The target is the crossover junction endodeoxyribonuclease RusA from Pseudoalteromonas.

Target sequence: MINLTLPYPPTVNHYWKSTVKRVAGNKGRVITRVSDEGKAFAEQVFWLVREQKAHKKLKADLKLVIHIYVPDRRRRDIDNLSKSLFDAMQKAGVYEDDTQIKDYRMIHSGIVKGGKVTLSIEEI

Starting nanobody, numbered sequentially along the chain: QVQLVETGGGLVQAGGSLRLSCAASGNISGIALMGWFRQAPGKQRELVAAIDSSGDADYADSVKGRFTISRDNTKGSVYLQMNSLKPEDTAVYYCAALVKITDPIYKTYWGRGTQVTVSS

Structure prediction before any mutation:
């Protein structure tokens, strides 16, 4: 079992950025890439995963329990954080591929200045 | 507050070696990890190597076996020995320190960078 404490993730729409690139003729093509905010978050996750000794490159199927601590009292959806968090953890080398996550829970767990998430990661 | 100063960059031929040094000053007791990042023109900044206070090191795949990171906790210094250098190693190299501010908040401090240029 791996336990992690990480910063509050950007929402999926803030982590990923879509742009239109011209291709042959007049057609546009949508290209999706990680935004500057997403890159900053992924970099911090990379550091913290190593600081917390969670760089395990797990290969098994995974079950996650995720406690979300929001940064303030504003209304916030927590269901749009998972893709950013999972992609950043994959890039940091917690597991090889986020498709290994077969079961996860996201639990609103309170308010902490600056926000955070805590995770337990269990091989199934 | 932590200030980081890099030294040891320069021009070297492919196959050569360089040793980068980084000195930390200020409140260095809170430094959890130190490391080196690099950024080539038009590319994203990427981790090269990181080392914790116990001396456990981690390396990017592209440098593993060629680069060695080491750390002096009492001086707050970190070093990068770069061997078998390749033109693709050409970049600005940044020293970085991860500092615990207050649980759960961390901050990364960056040096100004030192240029490493590897000619073919």
């Amino acid at each position: 079992m791996i336990n992690l404490t990480l910063p509050y993730p950007p929402t999926v729409n803030h982590y990923w950025k879509s742009t239109v690139k011209r291709v042959a003729g007049n057609k546009g093509r949508v290209i999706t890439r990680v935004s500057d905010e997403g890159k900053a978050f992924a970099e911090q996750v990379f550091w913290l995963v190593r600081e917390q000794k969670a760089h395990k490159k797990l290969k098994a199927d995974l079950k996650l329990v995720i406690h979300i601590y929001v940064p303030d009292r504003r209304r916030r959806d927590i269901d749009n954080l998972s893709k950013s968090l999972f992609d950043a953890m994959q890039k940091a080398g917690v597991y090889e591929d986020d498709t290994q996550i077969k079961d996860y829970r996201m639990i609103h767990s309170g308010i902490v200045k600056g926000g955070k998430v805590t995770l337990s990661i269990e091989e199934i | 507050q932590v200030q980081l100063v890099e030294t040891g960059g320069g021009l070297v031929q492919a196959g050569g070696s360089l040793r980068l040094s980084c000195a930390a000053s200020g409140n260095i007791s809170g430094i959890a990890l130190m490391g080196w990042f690099r950024q080539a023109p038009g590319k994203q900044r990427e981790l090269v190597a990181a080392i914790d206070s116990s001396g456990d090191a981690d390396y990017a795949d592209s440098v593993k076996g060629r680069f060695t990171i080491s750390r002096d906790n009492t001086k707050g210094s970190v070093y990068l020995q770069m061997n078998s250098l390749k033109p693709e190693d050409t970049a600005v190299y940044y020293c970085a320190a991860l500092v615990k501010i207050t649980d759960p908040i961390y901050k990364t401090y960056w040096g100004r960078g030192t240029q490493v240029t590897v000619s073919s």

The structures and effects described here come from a prediction model and may not reflect real binding.

The first candidate carries L33M and I101L. The binder's Leu33, in CDR1, rests against the target's Trp47, Arg50 and Glu51, while Ile101 in CDR3 makes no lasting contact. Do these mutations weaken or strengthen the predicted grip? They strengthen it, and this candidate becomes the parent, the design on which further mutations are made. Met33 keeps Trp47 and Glu51, and Leu101 still makes no steady contact. The binder's Phe37 gains the target's Phe46, though its Asp58 stops packing on Arg50. Flexible methionine may fit the tryptophan better, but neither mutation is tested alone.

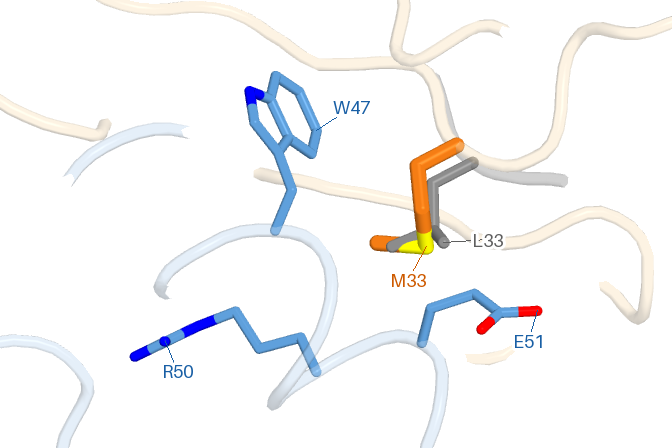
L33M is shown with the target's Trp47, Arg50 and Glu51, with the old side chain gray, the new one orange and target residues blue. These views use one predicted model apiece and draw its polar contacts as dashes; the discussion ignores those that don't recur across predictions.

Asp52 in CDR2 forms a salt bridge with the target's Lys53, and Thr108 in CDR3 lies against the target's Trp47. Do D52W and T108V leave predicted binding intact? No, they impair it severely, and the model finds no reliable placement for the binder. Tryptophan replaces a charge with bulk and valine removes a hydroxyl, so either could be responsible.

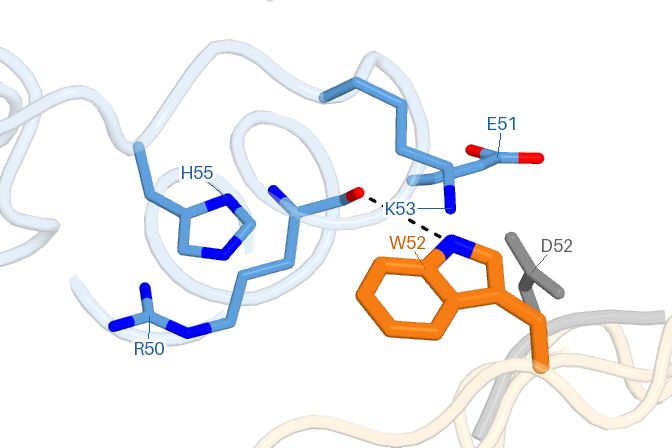
D52W is shown with the target's Arg50, Glu51, Lys53 and His55.

Asp56 in CDR2 also pairs with the target's Lys53. What is the verdict on D56E: tighter, looser or the same predicted binding? About the same, so the parent stays. Glu56 keeps the salt bridge and also packs against the lysine, while the binder's Phe37 loses Phe46. The charge seems to matter more here than side-chain length.

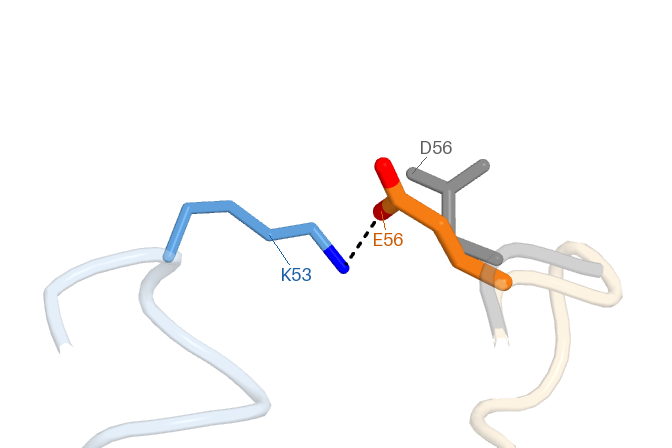
D56E is shown with the target's Lys53.

D52N changes the CDR2 aspartate paired with the target's Lys53, and L98I changes a CDR3 leucine lying on the target's Trp47 and Leu48. Could they give a tighter hold? No, the predicted hold is looser. Ile98 keeps both contacts, but Asn52 only grazes Arg50 and Lys53. The lost salt bridge is the likelier cause, although isoleucine's different branching may contribute.

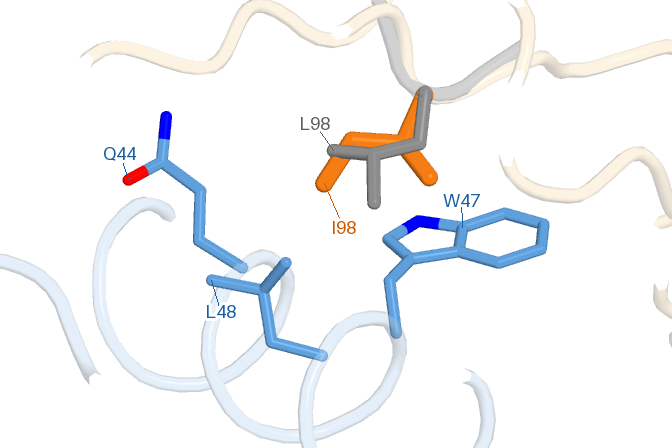
L98I is shown with the target's Gln44, Trp47 and Leu48.

In CDR3, Ile105 sits against the target's Gly114, while Tyr106 packs on Leu48 and makes a backbone hydrogen bond to Gln44 of the target. Would you expect I105L with Y106D to weaken or strengthen the grip? They weaken it greatly in the model. Leu105 scarcely reaches Gly114, and Asp106 keeps the backbone bond but loses Leu48. A new salt bridge from the binder's Lys100 to Glu51 does not compensate. A small charged residue is probably a poor substitute for a ring beside leucine, though both positions lose packing.

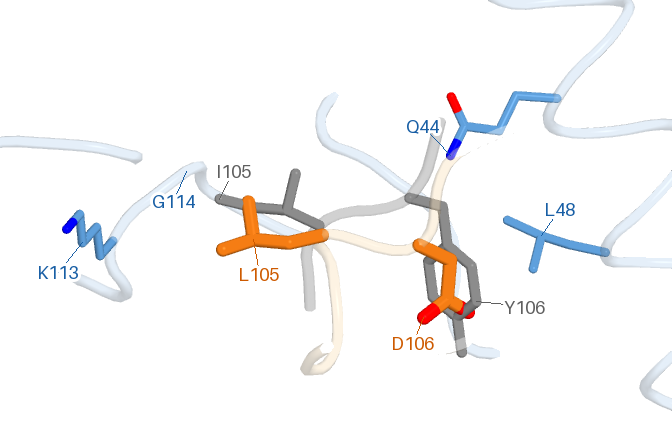
Y106D and I105L are shown with the target's Gln44, Leu48, Lys113 and Gly114.

Ala96, at the base of CDR3, packs against the target's Trp47. Does binding survive A96L? No, it is predicted to suffer badly, and no dependable binding arrangement emerges. Alanine probably already fills the available space, leaving leucine to crowd the tryptophan or the binder's own neighbouring residues.

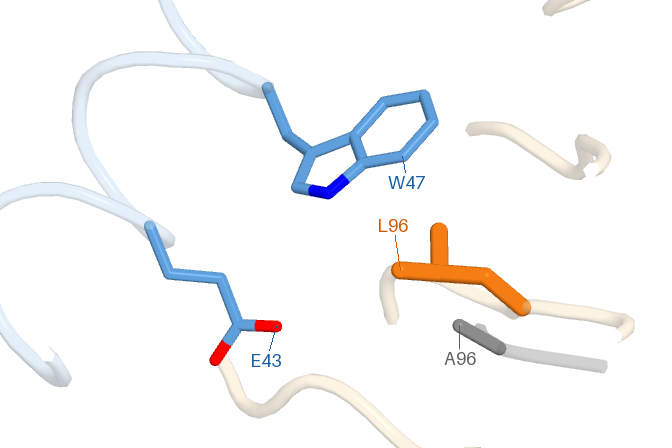
A96L is shown with the target's Glu43 and Trp47.

D52F replaces the CDR2 partner of the target's Lys53, and Y106R replaces the CDR3 tyrosine that meets the target's Gln44 and Leu48. Is predicted binding tighter, looser or the same? Much looser, with the binder's position left uncertain. Losing a salt bridge and putting a charge beside a leucine could each do harm, and this pair cannot separate them.

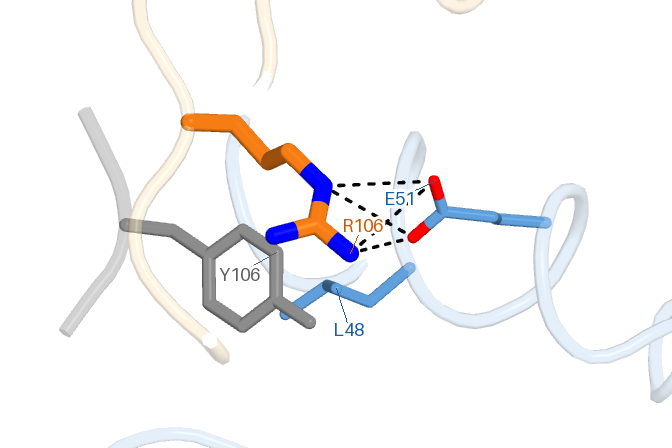
Y106R is shown with the target's Leu48 and Glu51.

Ala32 in CDR1 only brushes the target's Glu51. Could A32N tighten the hold? Yes, the predicted hold is far tighter, and this candidate becomes the parent. Asn32 still only brushes Glu51, but in the binder's CDR3, Pro104 now packs on Gly114 and Tyr106 on Gln44. Asparagine may help settle the loops, though its own contacts do not explain so large a gain.

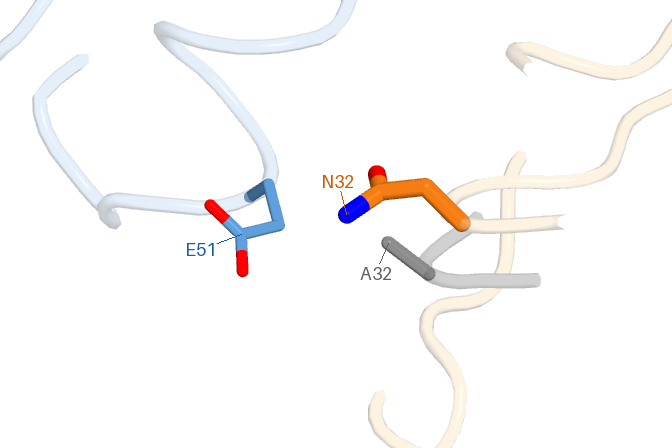
A32N is shown with the target's Glu51.

Asp58 in CDR2 makes a salt bridge with the target's Arg50, and Ile105 in CDR3 rests on the target's Gly114. Do D58G and I105L weaken or strengthen the modelled grip? They weaken it sharply, and the binder no longer docks convincingly. Glycine removes the charge pair and may loosen CDR2, but I105L has now appeared in two much weaker candidates and may share the blame.

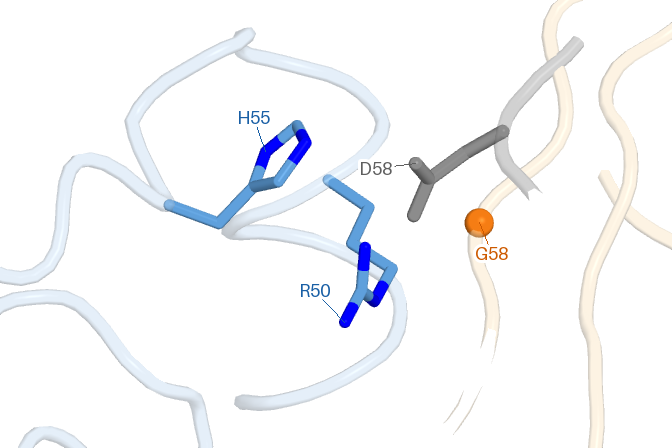
D58G is shown with the target's Arg50 and His55.

Asp103 in CDR3 makes only glancing contact with the target's Lys113. Does D103H leave predicted binding intact? No, it impairs it heavily. His103 finds no steady partner, the binder's Pro104 loses Val112, and its Ile105 loses Gly114. The aspartate may shape the loop or draw it toward the target's lysines, so a residue with little contact can still matter.

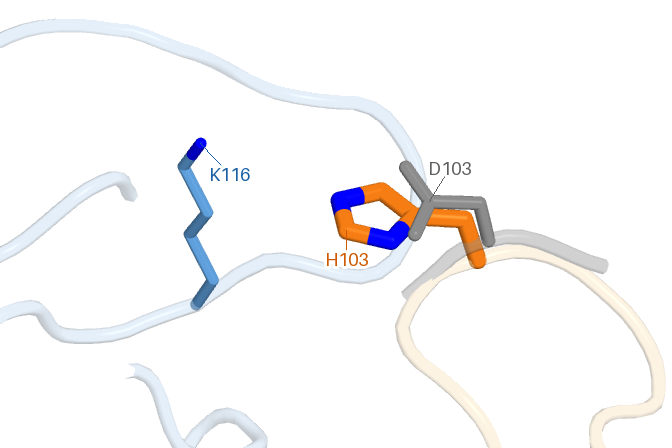
D103H is shown with the target's Lys116.

D52V and D103Y replace two aspartates, one in CDR2 paired with the target's Lys53 and one in CDR3 just reaching the target's Lys113. Tighter, looser or the same? Far looser, the model predicts. Val52 has no lasting contact, Tyr103 packs on the target's Thr5, and the binder's Ile105 leaves Gly114. The binder's Asn32 gains a hydrogen bond to Glu51, but the new contacts apparently cannot make up for the two acids.

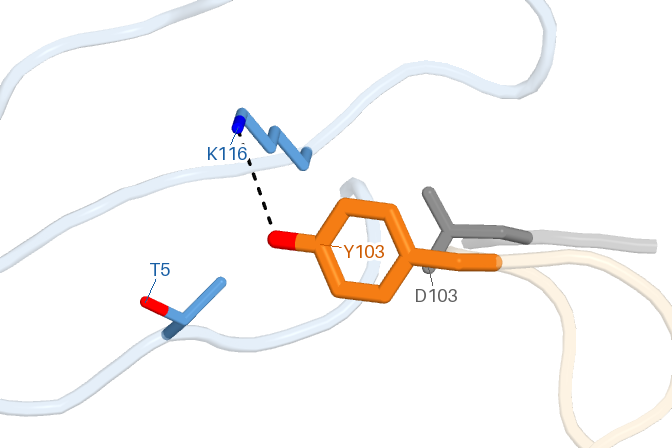
D103Y is shown with the target's Thr5 and Lys116.

Ala57 in CDR2 has no steady contact, while Ile105 in CDR3 lies on the target's Gly114. Could A57G with I105R give a firmer hold? No, a looser one is predicted. Neither new residue holds on to the target, and the binder's Pro104 loses Val112, although its Asp58 gains a hydrogen bond to His55. Arginine may be unwelcome beside the target's Lys113 and Lys116, or may simply lack isoleucine's fit.

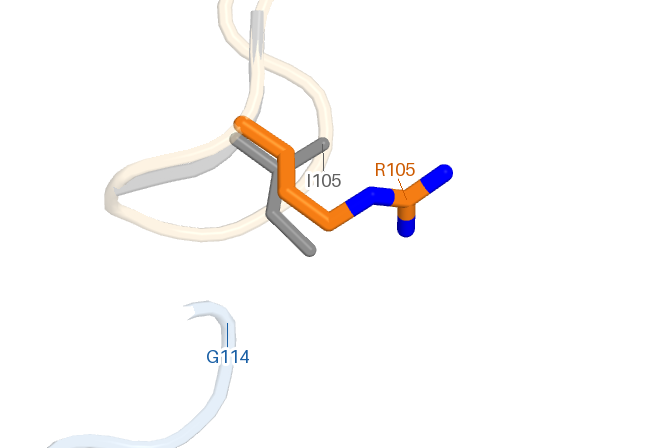
I105R is shown with the target's Gly114.

In CDR1, Met33 packs on the target's Trp47 and Glu51, and Met34 lightly touches Trp47. Which way do M33R and M34V move the predicted grip? They weaken it greatly. Arg33 keeps both contacts and adds a salt bridge to Glu51, while Val34 still only skims Trp47. However, the binder shifts: its Pro104 and Ile105 leave Gly114, and its Tyr106 loses the backbone bond to Gln44. Either mutation could cause the shift, which seems to cost more than the salt bridge earns.

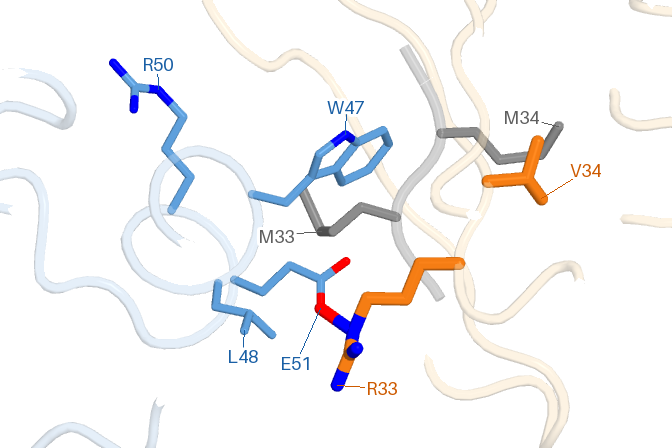
M33R and M34V are shown with the target's Trp47, Leu48, Arg50 and Glu51.

A57G returns at the CDR2 position with no steady contact, now with P104N, which replaces a CDR3 proline packed on the target's Val112, Gly114 and Lys116. Is predicted binding preserved? Yes, and it improves, making this candidate the parent. Gly57 still has no partner. Asn104 keeps Lys116 and hydrogen-bonds to the backbone of Lys113, while the binder's Tyr106 gains Pro7. An amide suits exposed backbone, so P104N is the likelier contributor, though it is not tested alone.

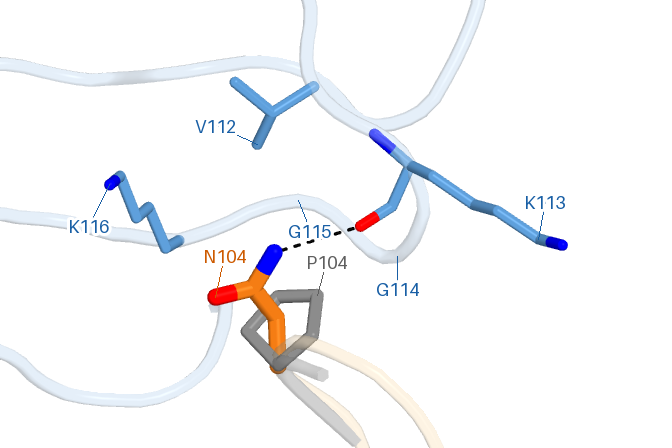
P104N is shown with the target's loop from Val112 to Lys116.

Asp52 in CDR2 pairs with the target's Lys53, and Thr108 in CDR3 both packs on and hydrogen-bonds to the target's Trp47. What is your verdict on D52G with T108D? Predicted binding is much looser. Gly52 makes no steady contact, and Asp108 sits close to the target's Glu43. The pair probably suffers both from losing an attraction and from bringing two negative charges together.

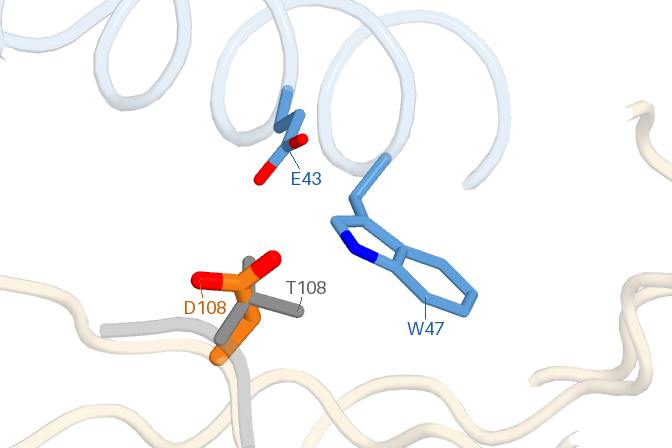
T108D is shown with the target's Glu43 and Trp47.

In CDR3, Ala97 just touches the target's Trp47, while Asn104 bonds to the target's Lys113 backbone and rests on Lys116. Could A97V and N104K tighten the hold? No, the modelled hold is far looser. Val97 loses touch with the target, and Lys104 packs on Lys113 and Gly114 without the hydrogen bond. The binder's Leu98, Ile105 and Tyr106 lose Gln44, Gly114 and Pro7, respectively. A lysine among lysines may be repelled, or the bulkier valine may displace the loop.

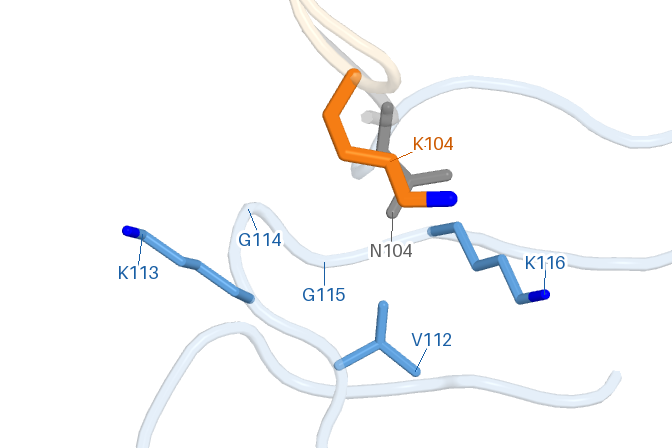
N104K is shown with the target's loop from Val112 to Lys116.

The best design carries A32N, L33M, A57G, I101L and P104N, and is predicted to bind far better than the starting nanobody, with a confidently modelled interface.

Final sequence: QVQLVETGGGLVQAGGSLRLSCAASGNISGINMMGWFRQAPGKQRELVAAIDSSGDGDYADSVKGRFTISRDNTKGSVYLQMNSLKPEDTAVYYCAALVKLTDNIYKTYWGRGTQVTVSS

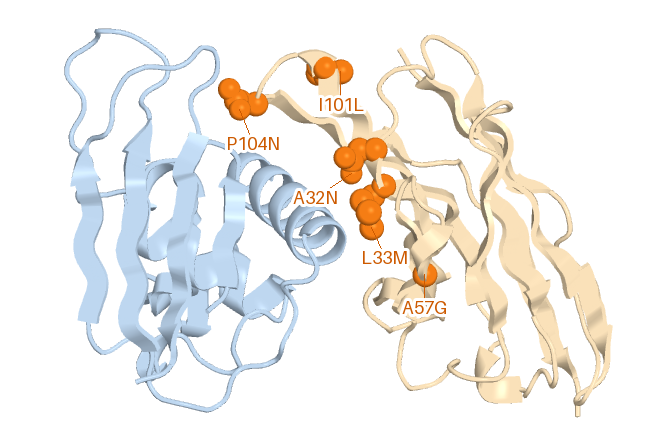
The whole final complex is shown with the target pale blue, the binder pale orange and the side chains that differ from the start as orange spheres.

The predictions favor a close, uncharged fit around the target's Trp47. The binder supplies it with Met33, Phe37, a small Ala96, Leu98 and the hydrogen-bonding Thr108. Its Leu47 packs on the target's Phe46 and Arg50, and its Tyr106 covers Pro7, Gln44 and Leu48. Asparagine is favored at binder position 32, beside the target's Glu51, for reasons the contacts leave unclear.

The target's positive charges appear to want acids, with binder positions 52 and 56 facing Lys53 and position 58 facing Arg50. Either aspartate or glutamate serves at 56. Every candidate that replaces Asp52 is predicted to bind more weakly, although each carries a second mutation. Against the target's loop from Val112 to Lys116, the model favors the binder's Asp103, Asn104 and Ile105.

The clearest changes to avoid are added bulk at binder position 96 and loss of Asp103. Paired mutations also suggest avoiding positive charges at 104 and 105, either charge at 106, an acid at 108 near the target's Glu43, and new salt bridges that come at the expense of CDR3 packing.